# Nanobody design against a TIGR03067 domain protein

An aspartate on a β-strand stands out in this binding site, a charged side chain among mostly nonpolar and small polar neighbours. The target is a TIGR03067 domain-containing protein from Opitutaceae, possibly just one domain of it, and the binder is a nanobody (VHH). All structures and outcomes here came from computational prediction, and none was confirmed by experiment.

Target sequence: MAAESVNDFEGDWSVVGGRLGGASIPLPETTLSICADAYVVTSETGRDTGKLVWGDADGPLTVDLIGTTGAHAGNTIKAIARVRGDVMQLCYTVDGSARPDGFDVASGTPVVTVRYRRVRANA

Starting nanobody: QVQLQESGGGLVQAGGSLRLSCKASGIILRRAVNTWYRQAPGKERELVALIDIRGGTDTVDSVKGRFTISRDNVQNTVYLEMNNLKPEDTAVYYCNALFTRHGTSYWGQGTQVTVSS

Here is the predicted structure of the unmutated complex.
């Protein structure tokens, strides 16, 4: 079993950290909810919704986040994603237009990595 | 209407100094990760310095100690102070504001910095 299943991404995820070009950056408190082919991002400042389009499982799992409501409406982020235990990583270029080659991001590159921790249903 | 406007580039002798500015309208810079990138001819765009939403800064090793990023939240402007400039710093410099909640970023048009030997 080498590849992630899209079912592993189901549920609620809380932001725990981020990096830009290899540097750690603080992120605002944010929850990402994934259900089937839809996502919801919720923070103190707003709520954004959209669709997920998953790619092939050969190599890093790809996903497009296609915004439908909120500040990201009408835009698409082309990303790669993985789940390891209760941590999800989402990785994309700063403008969202290209997928990174992998999760080991070289210093100085315009690549964002966001880490999430799964929110327990009965917590 | 979102706009980022860089200024302050130009031609300077090696060892000289420049201060770049990136003034924003339509967005609030302190709510974004603000970065300066540069791109030399034939090279990929590279991150130079960032200032995060809490005011923390980071710079890449090649410019550490020579370049300083700062932000004026009243003027809604990000600066890059460049000292002891070298010919290898020659590039177009771009500012970017990244809103990490939704992954949206905005770019300026760029300002040319040319360092002559």
């Amino acid at each position: 079993m080498a590849a992630e299943s899209v079912n592993d991404f189901e549920g609620d995820w809380s932001v725990v950290g981020g990096r830009l070009g290899g540097a750690s950056i603080p992120l605002p408190e944010t929850t990402l909810s994934i259900c089937a082919d839809a996502y919801v991002v919720t923070s103190e400042t707003g709520r954004d919704t959209g669709k997920l389009v998953w790619g092939d499982a050969d190599g890093p799992l790809t996903v497009d986040l296609i915004g439908t409501t909120g500040a990201h409406a009408g835009n698409t982020i082309k990303a790669i994603a993985r789940v390891r235990g209760d941590v999800m990583q989402l990785c994309y270029t700063v403008d969202g237009s290209a997928r990174p080659d992998g999760f080991d991001v070289a210093s100085g590159t315009p690549v964002v990595t966001v880490r999430y921790r799964r929110v327990r249903a009965n917590a | 209407q979102v706009q980022l406007q860089e200024s302050g580039g130009g031609l300077v002798q090696a060892g000289g100094s420049l201060r770049l500015s990136c003034k924003a309208s339509g967005i609030i810079l302190r709510r974004a990760v603000n970065t300066w990138y540069r791109q030399a001819p034939g090279k990929e765009r590279e991150l130079v310095a960032l200032i995060d939403i809490r005011g923390g800064t980071d710079t890449v090793d090649s410019v550490k100690g020579r370049f300083t990023i700062s932000r004026d939240n009243v003027q809604n402007t990000v600066y890059l102070e460049m000292n002891n400039l070298k010919p290898e710093d020659t590039a177009v410099y771009y500012c970017n504001a990244l809103f990490t909640r939704h992954g949206t970023s905005y770019w300026g048009q760029g300002t040319q910095v040319t360092v002559s030997s």

Residues are numbered sequentially along each chain, without an antibody numbering scheme. Mutations were always in the binder, and each variant was compared with its parent, the best design up to that point.

## 1. Histidine 102 to tyrosine

His102, in CDR3, lay against the site's aspartate, Asp48, and the target's Ala71 and His72. The binder bearing tyrosine here was predicted to stick far worse than the parent and was dropped. No reliable complex emerged. The longer phenol side chain may not have fitted a space that suited the compact imidazole.

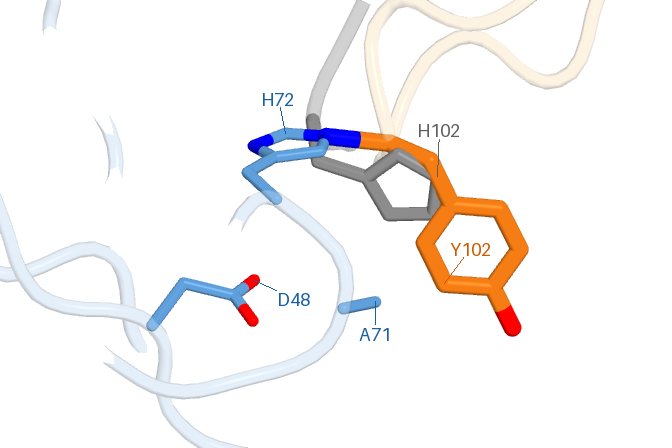
Histidine 102 to tyrosine beside target Asp48, Ala71 and His72, with the old side chain gray, the new one orange and target residues blue. These views use one predicted model apiece and draw its polar contacts as dashes; the text counts only contacts that most of the models share.

## 2. Threonine 35 to alanine, aspartate 52 to serine, serine 105 to glutamine

Thr35 in CDR1 grazed the target's Leu20, and Asp52 in CDR2 rested on its Pro26. Ser105 in CDR3 touched target Val94 and hydrogen-bonded to its backbone. Versus the parent, the triple mutant bound far worse in the prediction and was discarded. It had no dependable binding orientation, and the loss could not be assigned to any one mutation.

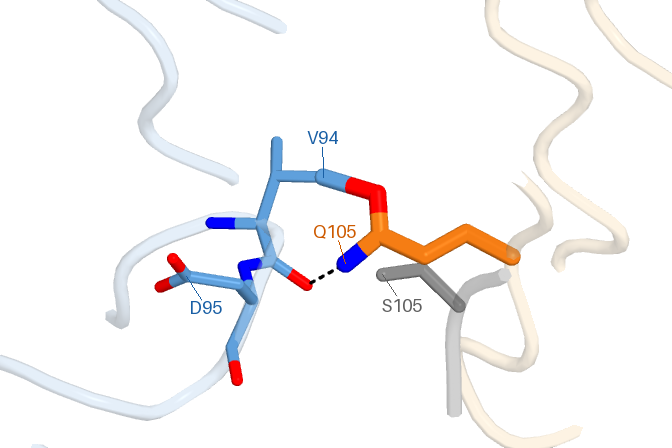
Serine 105 to glutamine, with target Val94 and Asp95.

## 3. Serine 105 to asparagine

This variant changed only Ser105, the partner of the target's Val94 backbone. Asparagine probably made little difference to predicted binding, so serine stayed.

Asn105 still touched Val94 but lacked the hydrogen bond. The binder's Trp107 bonded to that backbone instead, and its Leu98 gained contact with Val94, which may have compensated.

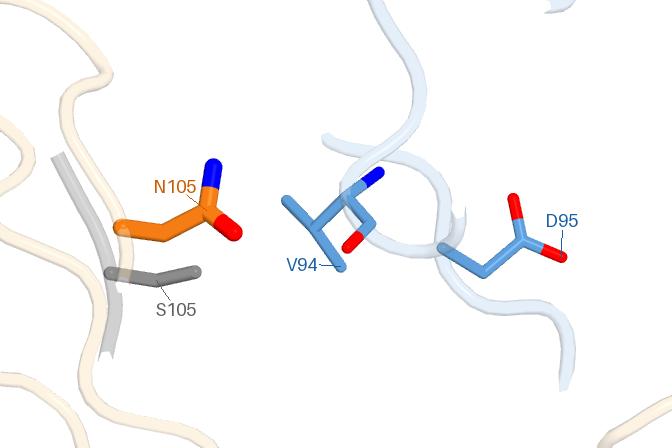
Serine 105 to asparagine, with target Val94 and Asp95.

## 4. Aspartate 58 to methionine

Asp58, in CDR2, sat against the target's Ala23. When methionine was introduced, predicted binding declined, and the parent was retained.

Met58 still reached Ala23, but binder Leu47 lost contact with target Leu20, and binder Ser105 no longer packed against Val94. A long nonpolar side chain seemed to gain little from so small a partner and may have shifted the binder.

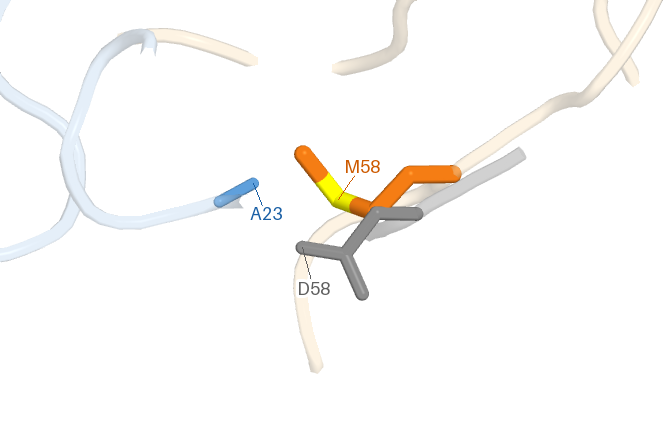
Aspartate 58 to methionine, with target Ala23.

## 5. Valine 33 to threonine

Val33, in CDR1, leaned on the target's Ile25. By the model's reckoning, the threonine variant was a stronger binder, and it became the parent.

Thr33 kept the Ile25 contact, as suits a residue of nearly the same shape with a hydroxyl replacing a methyl. Elsewhere, binder Thr104 lost its hydrogen bond to target His72, and Ser105 lost its packing against Val94. The contacts did not explain the gain.

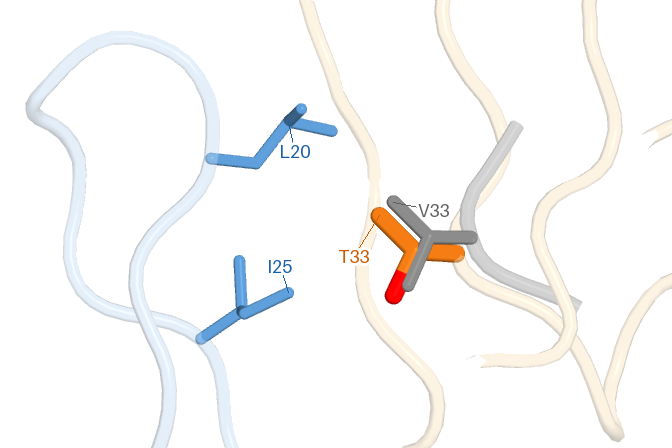
Valine 33 to threonine, with target Leu20 and Ile25.

## 6. Threonine 33 to tyrosine

The newly installed Thr33, next to target Ile25, was mutated again. The binder bearing tyrosine was predicted to stick far worse than the parent, so threonine remained. The model could not place it with confidence. Since valine and threonine both fitted, the aromatic ring was probably too large.

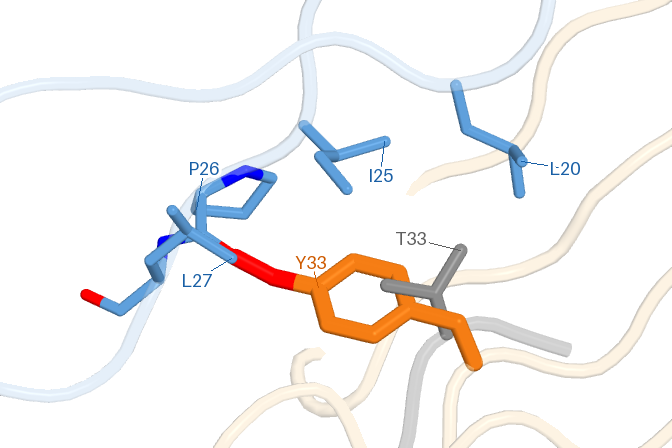
Threonine 33 to tyrosine, with target Leu20, Ile25, Pro26 and Leu27.

## 7. Glycine 103 to methionine

Gly103, in CDR3, only brushed the target's Ile77 and Tyr92. Versus the parent, the methionine variant bound far better in the prediction and was carried forward.

Met103 packed against target Leu65 and His72, while the binder's neighbouring His102 gained a hydrogen bond to Asp48. The flexible, nonpolar side chain probably filled a largely hydrophobic hollow that glycine had left empty, and it may also have steadied the loop.

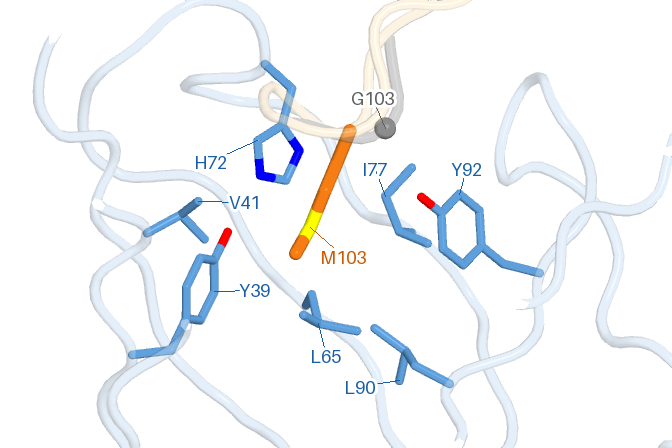
Glycine 103 to methionine among target Tyr39, Val41, Leu65, His72, Ile77, Leu90 and Tyr92.

## 8. Asparagine 96 to threonine

Asn96, at the base of CDR3, made glancing contact with the target's Val94. Threonine probably impaired binding, according to the model, and was not kept.

Thr96 had no consistent target contact. A new salt bridge between binder framework Arg45 and target Asp95 did not offset the change. So little contact was lost that the cause may have been indirect, perhaps in how this position supported CDR3.

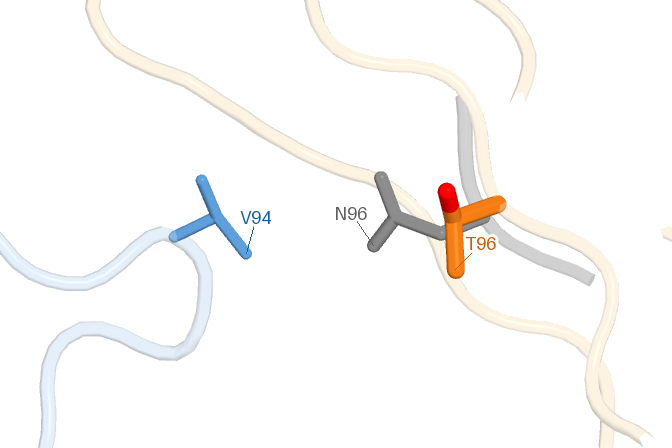
Asparagine 96 to threonine, with target Val94.

## 9. Arginine 54 to phenylalanine, threonine 104 to aspartate, serine 105 to leucine

Arg54 in CDR2 lay on the target's Pro26. In CDR3, Thr104 skimmed target Ala71 and Ser105 hydrogen-bonded to the Val94 backbone. When the three mutations were introduced, predicted binding declined steeply, and the variant was set aside.

No trustworthy complex was obtained. Leucine could not offer serine's hydroxyl, and aspartate added a charge, but the effects of the three mutations could not be separated.

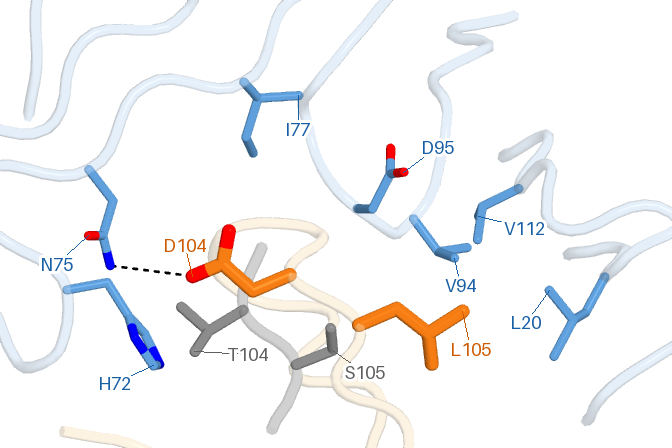
Serine 105 to leucine and threonine 104 to aspartate, with nearby target residues including His72, Val94 and Asp95.

## 10. Aspartate 58 to glycine, leucine 98 to glutamine, threonine 100 to valine

Asp58 touched the target's Ala23, while Leu98 and Thr100 in CDR3 rested on its Val112 and Leu27, respectively. By the model's reckoning, this variant was a much weaker binder, and the parent stood.

Its placement on the target was uncertain. Removing one side chain and making a hydrophobic contact polar were both plausible costs, though this variant alone could not distinguish them or rule out the valine.

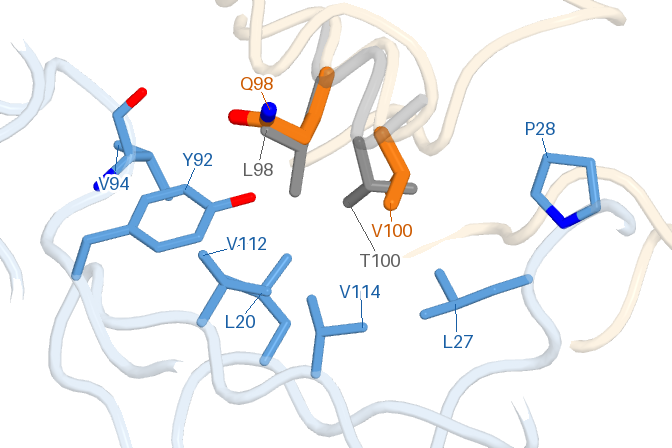
Threonine 100 to valine and leucine 98 to glutamine, overlaid on the parent's pose, with target residues including Leu27, Val94 and Val112.

## 11. Arginine 30 to serine

Arg30, in CDR1, had no lasting contact with the target. The binder bearing serine was predicted to stick about as well as the parent, and arginine stayed. Ser30 did not engage the target either, so size and charge here seemed to matter little.

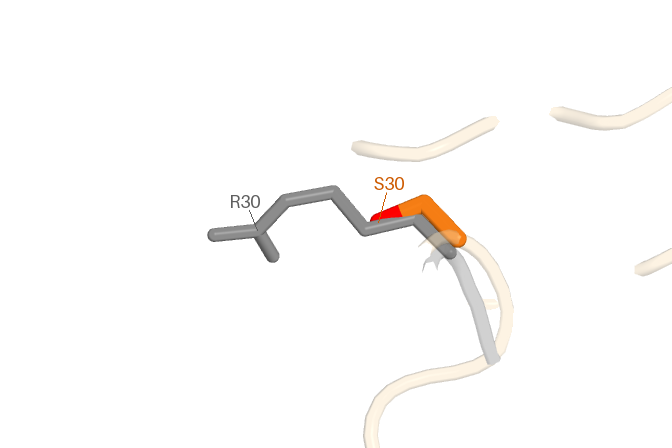
Arginine 30 to serine, with no target residue near enough to draw.

## 12. Leucine 98 to asparagine

Leu98, which packed against target Val112, was now changed alone. Versus the parent, the asparagine variant bound worse in the prediction and was rejected.

Asn98 only grazed Val94 and Val112. Other contacts shifted: binder Met103 gained Tyr39 and Ile77, and Thr33 gained Leu20, while binder Leu47, Ile53 and Arg101 lost Leu20, Pro28 and Ser43, respectively. A polar amide was probably a poor substitute for leucine against two valines.

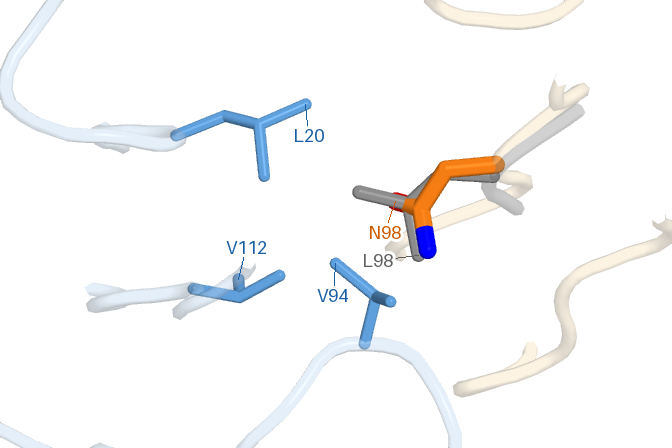
Leucine 98 to asparagine, with target Leu20, Val94 and Val112.

## 13. Aspartate 58 to glycine

This variant isolated another mutation from variant 10, at the residue touching target Ala23. Glycine probably impaired binding severely, going by the prediction, so aspartate remained.

Gly58 made no steady target contact, although binder Met103 picked up Ile77 and Ser105 packed against Val94 again. Losing the side chain may have loosened CDR2 as well as releasing Ala23. This mutation could by itself have accounted for much of the decline in variant 10.

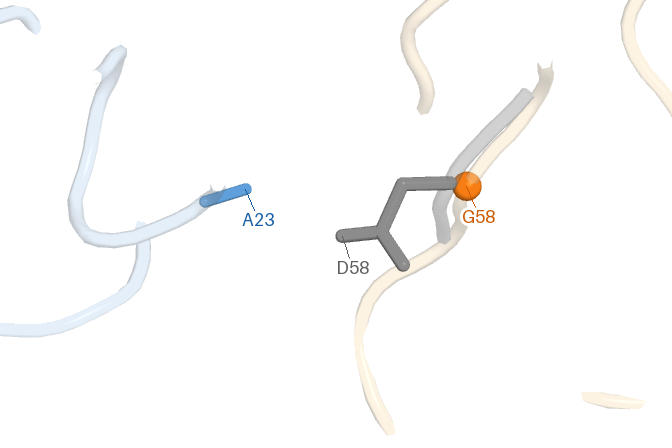
Aspartate 58 to glycine, with target Ala23.

## 14. Arginine 101 to tyrosine

Arg101, in CDR3, had formed a salt bridge with target Asp48 in the starting design, but in the current parent it lay against Pro28 and Ser43. When tyrosine was introduced, predicted binding held roughly steady, and the parent was unchanged.

Tyr101 kept both contacts and added target Thr30 and Thr45, while binder Ser105 regained packing with Val94. The wider contact brought no clear benefit, and the positive charge appeared dispensable.

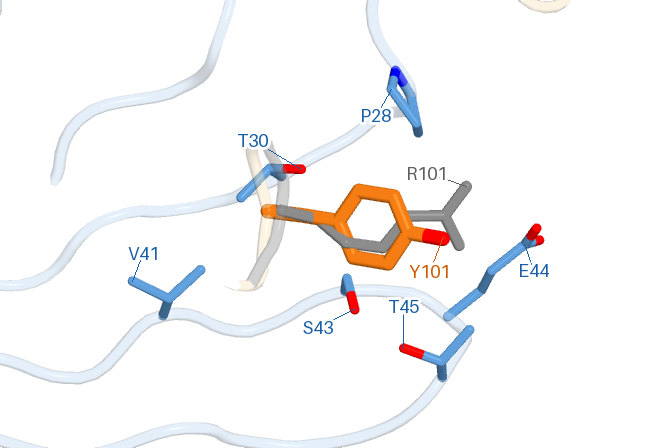
Arginine 101 to tyrosine, with target residues including Pro28, Thr30, Ser43 and Thr45.

## 15. Aspartate 52 to asparagine

Asp52 rested on the target's Pro26. By the model's reckoning, the asparagine variant was a far weaker binder than the parent, and it was not adopted.

Asn52 still touched Pro26, but binder Thr33 and Leu50 both lost Ile25, and Ile53 lost Leu27. New contacts, from Leu50 to Ala23, Met103 to Leu27 and His102 to His72 through a backbone hydrogen bond, did not compensate. Proline offers no charge to pair with, so the carboxylate may instead have held the binder's own loops in shape. That would also fit variant 2, which had serine here.

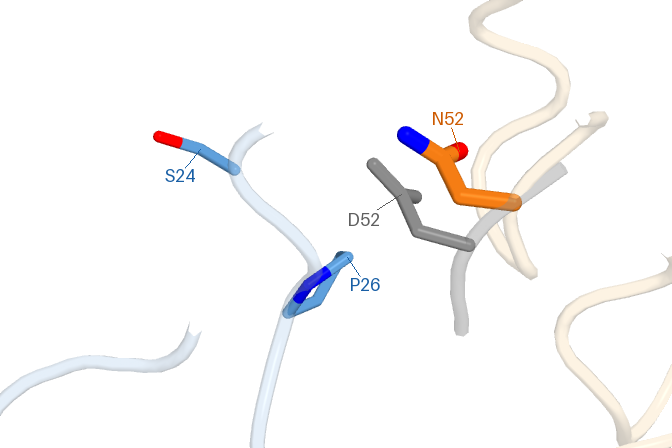
Aspartate 52 to asparagine, with target Ser24 and Pro26.

## 16. Arginine 54 to leucine, aspartate 58 to threonine, arginine 101 to glutamate

Arg54 touched the target's Pro26, Asp58 its Ala23, and Arg101 its Pro28 and Ser43. The binder bearing all three mutations was predicted to stick better than the parent and replaced it.

Leu54 and Thr58 kept their partners, and Glu101 added target Thr30 to arginine's contacts. Binder Thr100 also reached Val114, and His102 reached Thr45. Leucine plausibly suited the nonpolar proline ring, threonine kept a short side chain by Ala23, and glutamate lay near target hydroxyls. None was tested alone, so the credit belonged to the set.

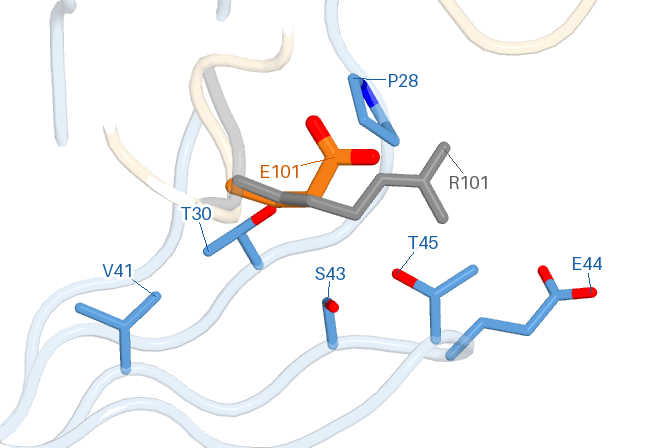
Arginine 101 to glutamate, with target residues including Pro28, Thr30 and Ser43.

## 17. Leucine 54 to isoleucine

Leu54 lay against the target's Pro26. Versus the parent, the isoleucine variant bound about equally well in the prediction, and leucine was kept. Ile54 made the same contact, suggesting that the proline accepted either branching pattern.

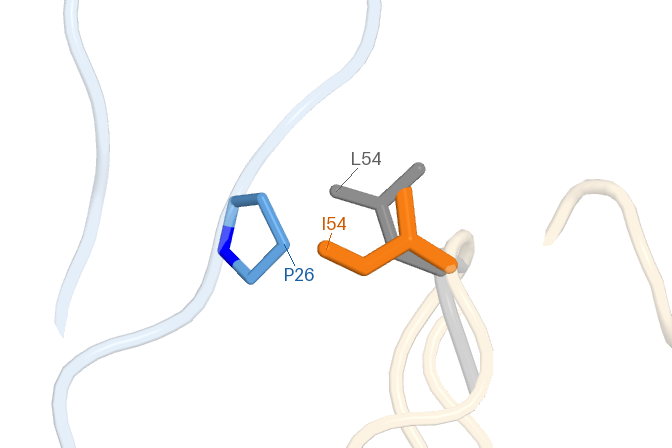
Leucine 54 to isoleucine, with target Pro26.

## The resulting design

Variant 16 was the best overall, with a confidently modelled interface and far better predicted binding than the starting nanobody. It carried valine 33 to threonine, arginine 54 to leucine, aspartate 58 to threonine, arginine 101 to glutamate and glycine 103 to methionine.

Final sequence: QVQLQESGGGLVQAGGSLRLSCKASGIILRRATNTWYRQAPGKERELVALIDILGGTTTVDSVKGRFTISRDNVQNTVYLEMNNLKPEDTAVYYCNALFTEHMTSYWGQGTQVTVSS

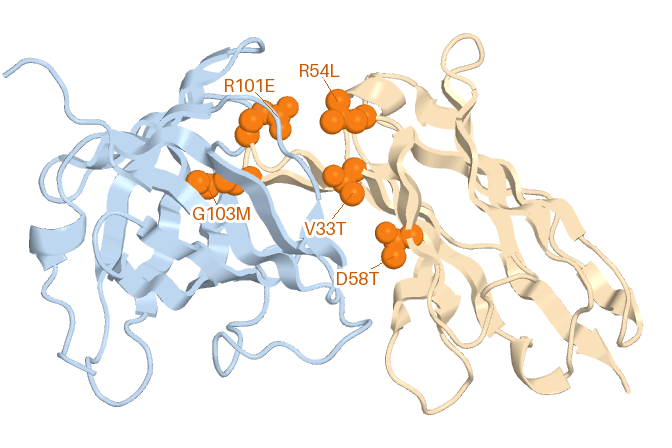
The whole final complex, with the target pale blue, the binder pale orange and side chains that differ from the start as orange spheres.

## What this target wants from a binder

The predictions favored hydrophobic packing in CDR3 alongside a compact polar anchor. The largest gain came from binder Met103, which finally lay against target Leu65, His72 and Ile77. Next to it, binder His102 hydrogen-bonded to Thr45 and Asp48, and binder Leu98 covered Val94 and Val112.

Along the target's stretch from Leu20 to Pro28, the predictions favored a small residue at binder position 33, preferably threonine, with aspartate at 52 and a short polar side chain at 58. Binder Leu47, Leu50 and Ile53 also packed there, though they were never varied. There was more latitude at position 101 (arginine, tyrosine or glutamate), 54 (leucine or isoleucine), 105 (serine or asparagine) and 30 (arginine or serine).

The predictions argued against tyrosine at 33 or 102, glycine or methionine at 58, threonine at 96, and asparagine at 52 or 98.